# A minibinder against a TfoX/Sxy family protein

The target was a bacterial TfoX/Sxy family protein. Its site combined strands bearing methionine and aromatic side chains with neighbouring loops and helices.

Target sequence: MRVSSKFKGSRFKVSAQKAPSLVMNKKDESFKDFVLDQLRELDDIDARRMFGGFGLYRDETFFGIIHKDRVYFKIDDSTVGEYRKRRMRPFRPNAKQTLKSYYQVPLEVLEDTERLGEWAAQAISCQKKIRNSTRRNKL

The starting binder had 72 residues in four helices: EEEEEEERNIILFLIHLAIELYFAGDEEGFEEVLEFLEEFGVSDSFLRLLREILEEDGDPDEAFFRFMRRAQ

A model of the two together, with the target as the first chain:
């Protein structure tokens, strides 16, 4: 197996000199803690650090993303309507790319623990359905 | 310079996200993010290495660190 010289030499280099951005600013941790507190109606919620943000889990089920002070939940055809009514958009990790099955949670929902818990439970259900259908290919 | 740093940070985020989606069993999301990485110009060998590491035992954090170590 060969790694391309372009990959090794110029484009992809993790530098210790970027430690301040890798260490995360206090605002990033504060927002993550706020989101976890708002999810307190559900048991076993965890936020696991990713480079550039956090992944949201209930137990071992990944269901959401925290990135640049925004929260995104997994959706499917049965749940996406409420997001669209509130003019929420799918997650765009950059200006050119869209991860189509994760939508931004509107602030009014994020600030309402009961509604946030309901929407999170829906996202967890969406992800469990996908996990079940993928299992037969893996096992 | 700042644009190059931002692009590298996006790529690092996408690598981590792909790994998380793989372990979540979200195969469509995983392949979508691999396409995002390909659009940034990562090589076929980069993508093959990532897939090989994901077939090993471990959790997402272990897979990320193994990939970063081997991709250097």
């Amino acid at each position: 197996m060969r790694v391309s010289s372009k990959f090794k030499g110029s484009r992809f280099k993790v530098s210790a000199q970027k430690a301040p951005s890798l260490v995360m600013n206090k605002k990033d941790e504060s927002f993550k803690d706020f989101v976890l507190d708002q999810l307190r109606e559900l048991d076993d919620i965890d936020a696991r650090r990713m480079f550039g943000g956090f992944g949201l889990y209930r137990d071992e089920t990944f269901f959401g993303i925290i990135h640049k002070d925004r929260v995104y939940f997994k959706i499917d055809d049965s749940t996406v309507g409420e997001y669209r009514k509130r003019r929420m958009r799918p997650f765009r990790p950059n200006a050119k790319q869209t991860l189509k099955s994760y939508y931004q949670v509107p602030l009014e929902v994020l600030e309402d623990t009961e509604r946030l818990g309901e929407w999170a439970a829906q996202a967890i259900s969406c992800q469990k359905k996908i996990r079940n259908s993928t299992r037969r290919n893996k096992l | 310079e700042e644009e190059e740093e931002e692009e590298r940070n996006i790529i690092l985020f996408l690598i981590h996200l792909a790994i998380e989606l793989y372990f979540a069993g979200d195969e469509e999301g995983f392949e979508e993010v691999l396409e995002f990485l390909e659009e940034f110009g990562v090589s076929d060998s980069f993508l093959r290495l990532l897939r090989e590491i994901l077939e090993e035992d471990g959790d997402p954090d272990e897979a990320f660190f193994r990939f970063m170590r081997r991709a250097q």

Structures and effects on binding alike were computed predictions, plausible but not measured. Each trial changed the best design so far and was compared with it. Residues belong to the binder unless identified as the target's.

## Charged contacts at the rim

In trial 1, N9Y, D26Y and E52M were predicted to be strongly deleterious. Asn9 had rested on target Phe51, Asp26 had formed a salt bridge with target Lys74, and Glu52 had no lasting contact. The variant could not be placed reliably, but tyrosine cannot supply the charge for that bridge, which may have contributed.

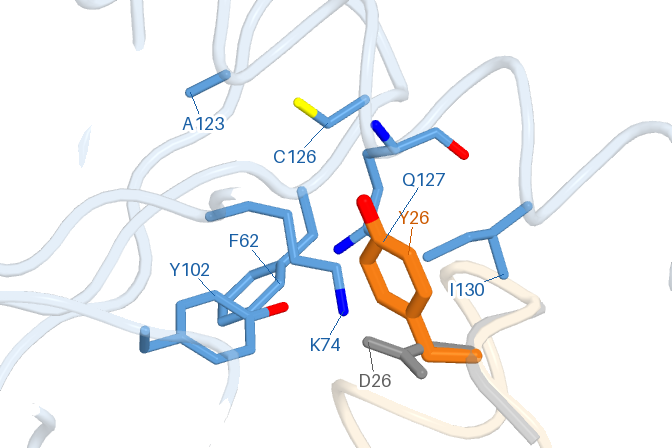
D26Y overlaid on the earlier pose near target Lys74 and Tyr102, with the old side chain gray, the new one orange and target residues blue. Only one of the repeated predictions is pictured each time, with dashes for its possible hydrogen bonds; the discussion ignores those that don't recur across predictions.

Trial 2 combined E6R, E7F, F23M and G41E and was expected to reduce affinity. The salt bridge from Glu7 to target Arg11 disappeared, as did the light touch of Glu6 on target Lys68. Contacts at positions 23 and 41 were unchanged, suggesting that losing acids near basic target residues mattered.

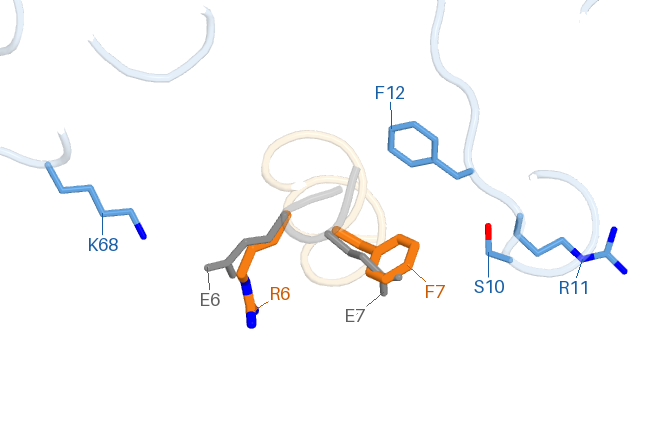
E7F and E6R with target Arg11, Phe12 and Lys68.

## The hydrophobic face and its borders

G29A, alone in trial 3, was expected to enhance affinity and was carried forward. Gly29 in helix 2 had only grazed target Leu99, whereas alanine also brushed target Ser101 and Tyr102. The added methyl group may have filled a small gap or steadied the helix.

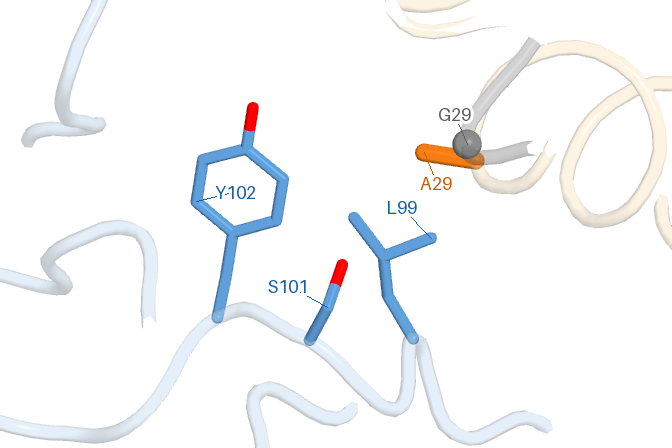
G29A with target Leu99, Ser101 and Tyr102.

Trial 4 introduced I11E, L14M, L21G and F36M, which were expected to reduce affinity greatly. Position 11 lost target Phe7 and Phe12, and position 21 lost target Phe62 and Tyr102. Met14 scarcely reached target Pro93, while Met36 kept only part of phenylalanine's hold on the same loop. The combined loss of nonpolar packing was the likely cause.

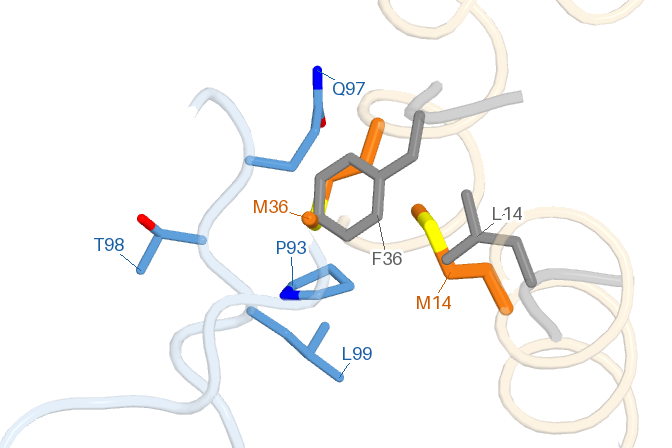
F36M and L14M with target Pro93, Gln97, Thr98 and Leu99.

S43T was predicted to be neutral in trial 5 and was not kept. Neither serine nor threonine at this loop position made lasting contact with the target.

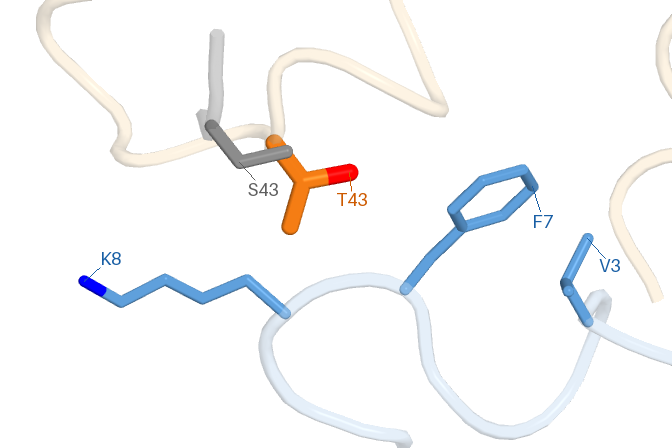
S43T with target Val3, Phe7 and Lys8.

In trial 6, N9E, I10W and F13W in helix 1 were predicted to be deleterious. Glu9 stayed on target Phe51, and Trp10 reached target His67, Phe91 and Pro93. Trp13 gained target Ile65 but gave up Phe13's contacts with target Gly52, Phe91 and Pro93. Two bulky indole rings may have competed for one surface.

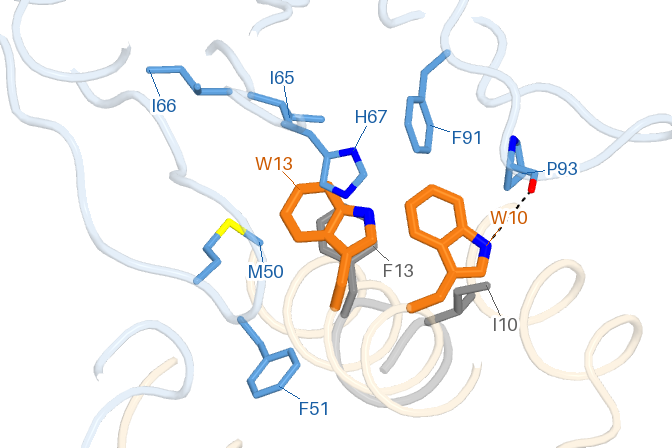
F13W and I10W with target Met50, Phe51, His67, Phe91 and Pro93.

I11N, F13Y and D26N, tested in trial 7, were expected to reduce affinity sharply, and no dependable pose emerged. Ile11 had lain against target Phe7 and Phe12, Phe13 in the patch around target Phe51 and Phe91, and Asp26 beside target Lys74 and Tyr102. Added polarity at the nonpolar contacts or loss of the salt bridge could have been responsible.

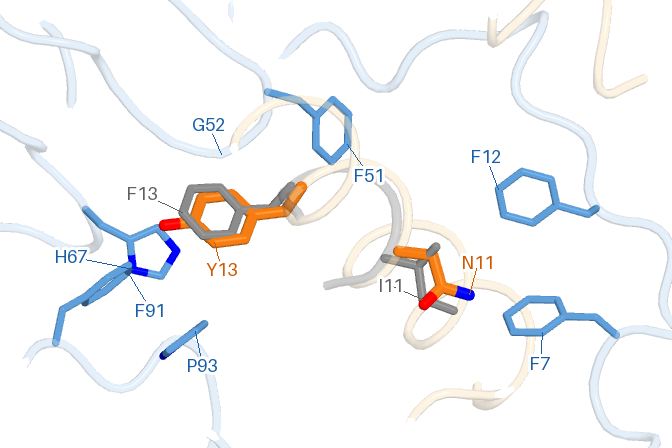
F13Y and I11N overlaid on the earlier pose near target Phe7, Phe12, Phe51 and Phe91.

Trial 8 made only L14Y, which was predicted to be deleterious. Leucine had rested on target Pro93, and tyrosine added target Phe91. However, the binder shifted, and hydrogen bonds from Glu39 and the Phe36 backbone to target Gln97 were lost, perhaps outweighing gains that included a salt bridge from Glu32 to target Lys100.

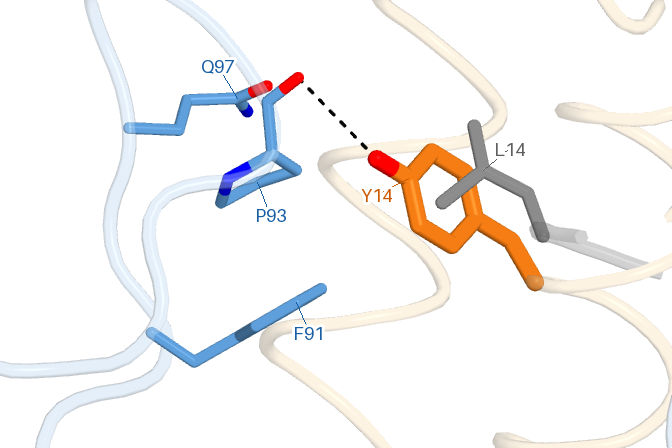
L14Y with target Phe91, Pro93 and Gln97.

## Around the target's strands

In trial 9, H16D was expected to leave affinity about the same and was not kept. Like histidine, aspartate lay against target Met50 and hydrogen-bonded to the backbone of target Phe51, so the ring appeared dispensable.

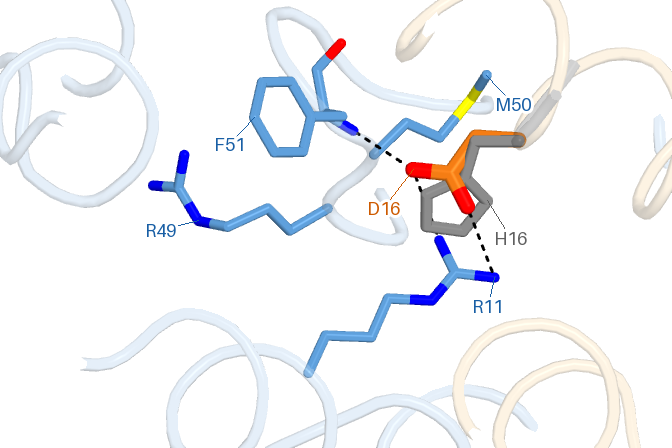
H16D with target Arg49, Met50 and Phe51.

Trial 10 joined I10L, H16D, E20A and P60E, a set predicted to be beneficial and carried forward. Leu10 settled onto target Pro93, and Asp16 preserved histidine's contacts. Ala20 stayed on target Phe62 without glutamate's hydrogen bond to target Tyr57, which Glu60 now supplied from helix 4. Moving that acid away from a nonpolar patch may have helped, although no single change could be credited.

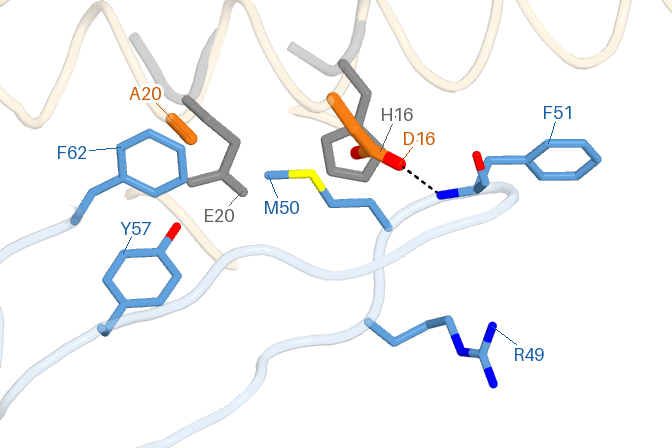
E20A and H16D with target Met50, Phe51, Tyr57 and Phe62.

N9T, L17K and A24F were predicted to be highly deleterious in trial 11, and the binder's placement became uncertain. Leu17 had sat against target Phe62 and Ile65, a poor setting for a charged lysine. Phenylalanine may also have been too large where Ala24 had skimmed target Phe62, Gln127 and Arg131. The effect of replacing Asn9, on target Phe51, could not be separated.

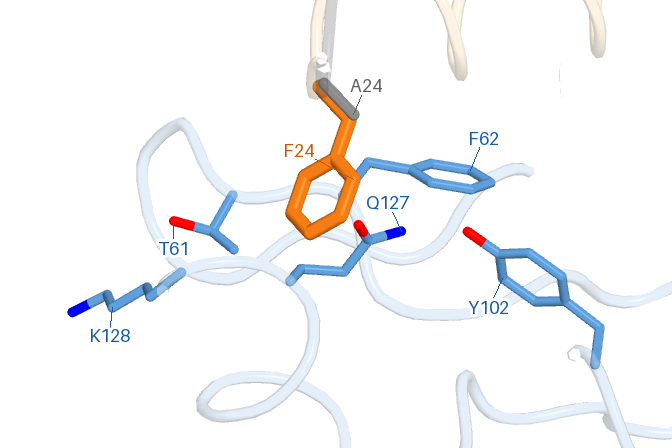
A24F overlaid on the earlier pose near target Phe62, Tyr102 and Gln127.

For trial 12, A20L, A29L, E32R and F40N were expected to reduce affinity substantially. Both leucines gained packing, but the binder moved, and Leu21 and Asp26 lost target Tyr102. Arg32 abandoned glutamate's contacts with target Leu99 and Lys100, while position 40 traded packing on target Asn94 for a hydrogen bond to target Gln97. Crowding and repulsion from the lysine were both plausible causes.

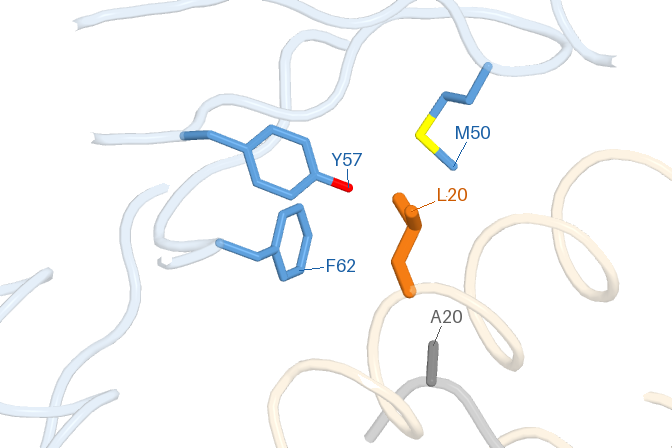
A20L with target Met50, Tyr57 and Phe62.

Trial 13 repeated S43T on the newer design, and it was again predicted to be neutral. The position still had no steady partner on the target, and serine stayed.

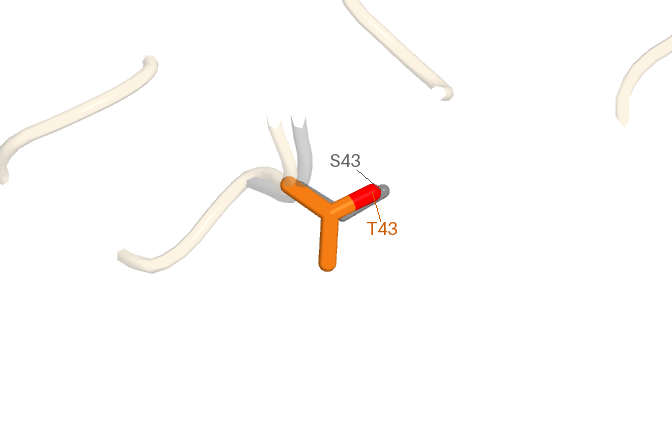
S43T, with no target residue close enough to draw.

In trial 14, E6D, L17F, A20G and E35R were predicted to be deleterious. Phe17 spread onto target Met50, Phe91, Leu99 and Tyr102, but the shorter Asp6 lost a salt bridge to target Lys68, and Gly20 hardly reached target Phe62. Position 35 lost a faint contact with target Gln97. These losses, with glycine's tendency to loosen helices, may have outweighed any benefit of the larger ring.

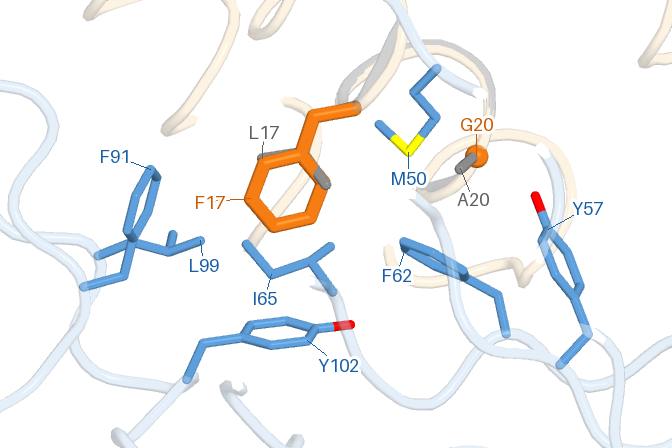
L17F and A20G near target Met50, Phe62, Ile65 and Tyr102, with the old binder overlaid on the new pose.

## Around the target's Pro93 to Lys100 loop

Trial 15 brought R8L, L14Y and F46Q, which together were expected to enhance affinity and were kept. Tyr14 retained leucine's contact with target Pro93 and added packing and a hydrogen bond to target Gln97. Glu39 and the Phe36 backbone also gained hydrogen bonds to that glutamine, the reverse of trial 8. Positions 8 and 46 had no stable target contact before or after. Tyrosine's effect may have depended on the surrounding sequence, or the other changes may have helped indirectly.

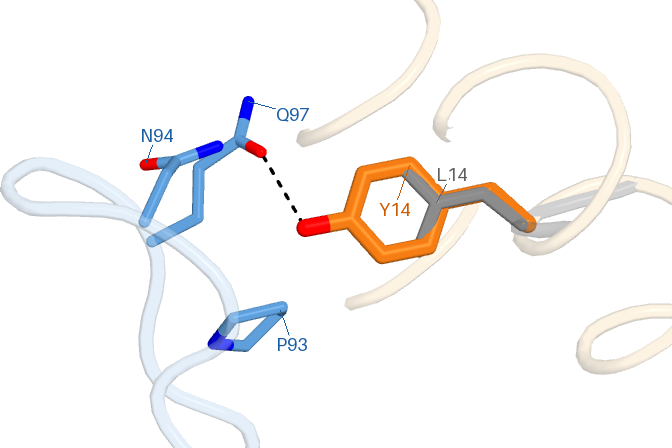
L14Y near target Pro93, Asn94 and Gln97, with the old binder overlaid on the new pose.

E7R, Y22A and F40L were predicted to be neutral in trial 16 and were not adopted. Positions 7 and 22 did not engage the target in either design. Leu40 only brushed target Asn94 and Gln97, whereas Phe40 had packed against the glutamine, suggesting that this packing mattered little.

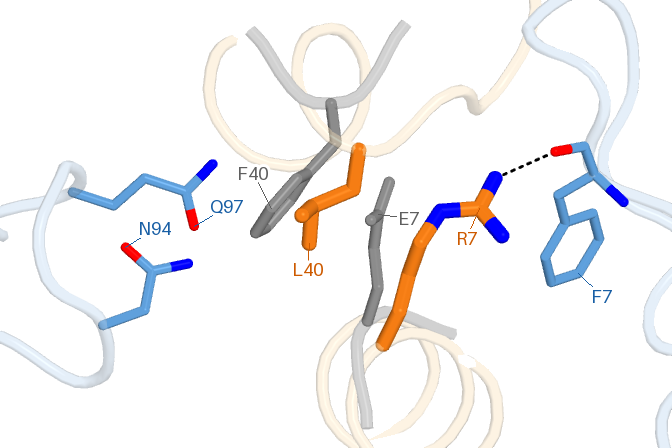
F40L and E7R with target Phe7, Asn94 and Gln97.

In trial 17, F36W alone was expected to reduce affinity. Tryptophan covered target Gln97, Thr98 and Leu99 as phenylalanine had, and added target Pro93. Yet its backbone no longer bonded to target Gln97, and Leu10 lost the proline. The larger ring probably disturbed the fit of helix 2 along this loop.

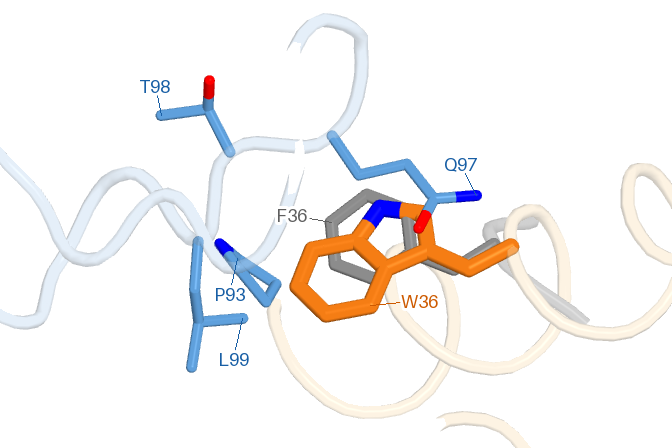
F36W with target Pro93, Gln97, Thr98 and Leu99.

Trial 18 tested E32Q, with little change in affinity expected, so glutamate stayed. Glutamine kept the packing on target Leu99 and Lys100 and added hydrogen bonds to the backbone of target Thr98 and Lys100. Such bonds may merely have replaced bonds to water.

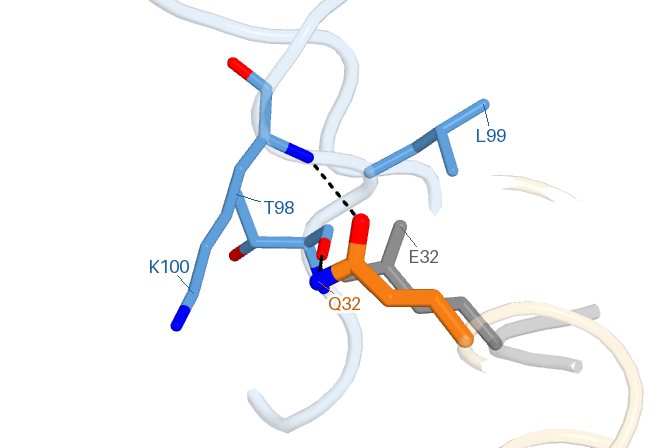
E32Q with target Thr98, Leu99 and Lys100.

In trial 19, L21T, E32Q and A71V were predicted to be neutral and were not kept. Thr21 loosened leucine's contact with target Phe62 and Tyr102, Gln32 repeated its bonds to the target backbone, and Val71 newly reached target Phe7. Small gains and losses may have cancelled.

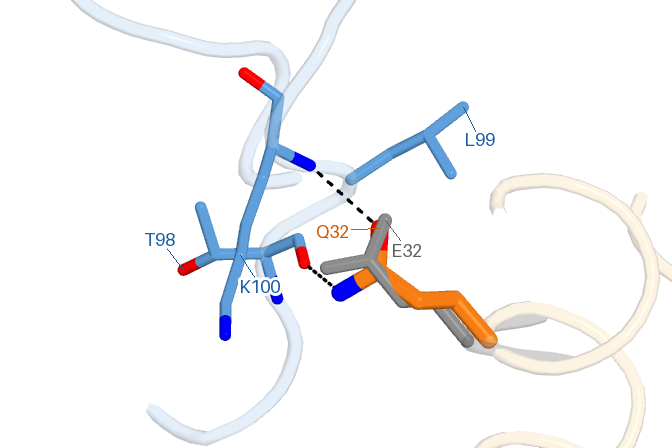
E32Q in trial 19, with target Thr98, Leu99 and Lys100.

## The whole interface

The best design overall came from trial 15 and was predicted to bind far better than the start. It carried R8L, I10L, L14Y, H16D, E20A, G29A, F46Q and P60E, and its interface was modelled with confidence.

Final sequence: EEEEEEELNLILFYIDLAIALYFAGDEEAFEEVLEFLEEFGVSDSQLRLLREILEEDGDEDEAFFRFMRRAQ

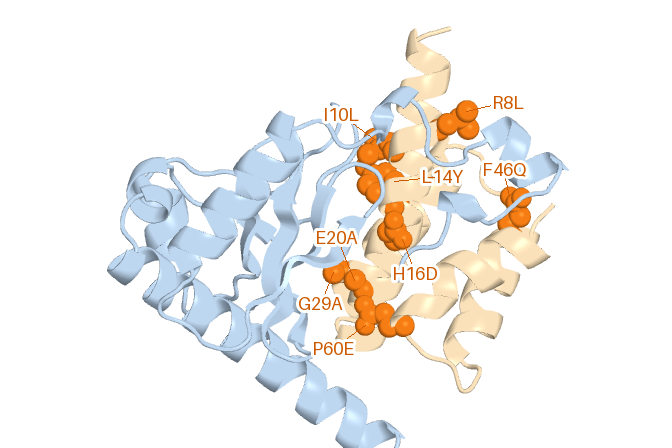
The final complex, with the target pale blue, the binder pale orange and side chains that differ from the start as orange spheres.

The predictions favored a largely nonpolar face on helix 1: Phe13 against target Met50, Phe51, His67 and Phe91, Leu17 and Leu21 around target Phe62, and Leu10 on target Pro93. Alanine suited positions 20 and 29, and position 16 accepted histidine or aspartate. Along the target loop, they favored Phe36 and hydrogen bonds to target Gln97, with Tyr14 fitting only in the later sequence. At the edges, the favored design paired Asp26 with target Lys74 and Glu60 with target Tyr57, while position 32 accepted glutamate or glutamine.

The predictions argued directly against tryptophan at 36. Less certainly, because the changes came in groups, they disfavored larger rings at 13, lysine at 17, glycine at 20 or 21, bulk at 20, 24 or 29, arginine at 32, polar residues at 11 and loss of the acid at 26. Extra contacts from a larger side chain often brought no predicted benefit when neighbouring contacts were lost.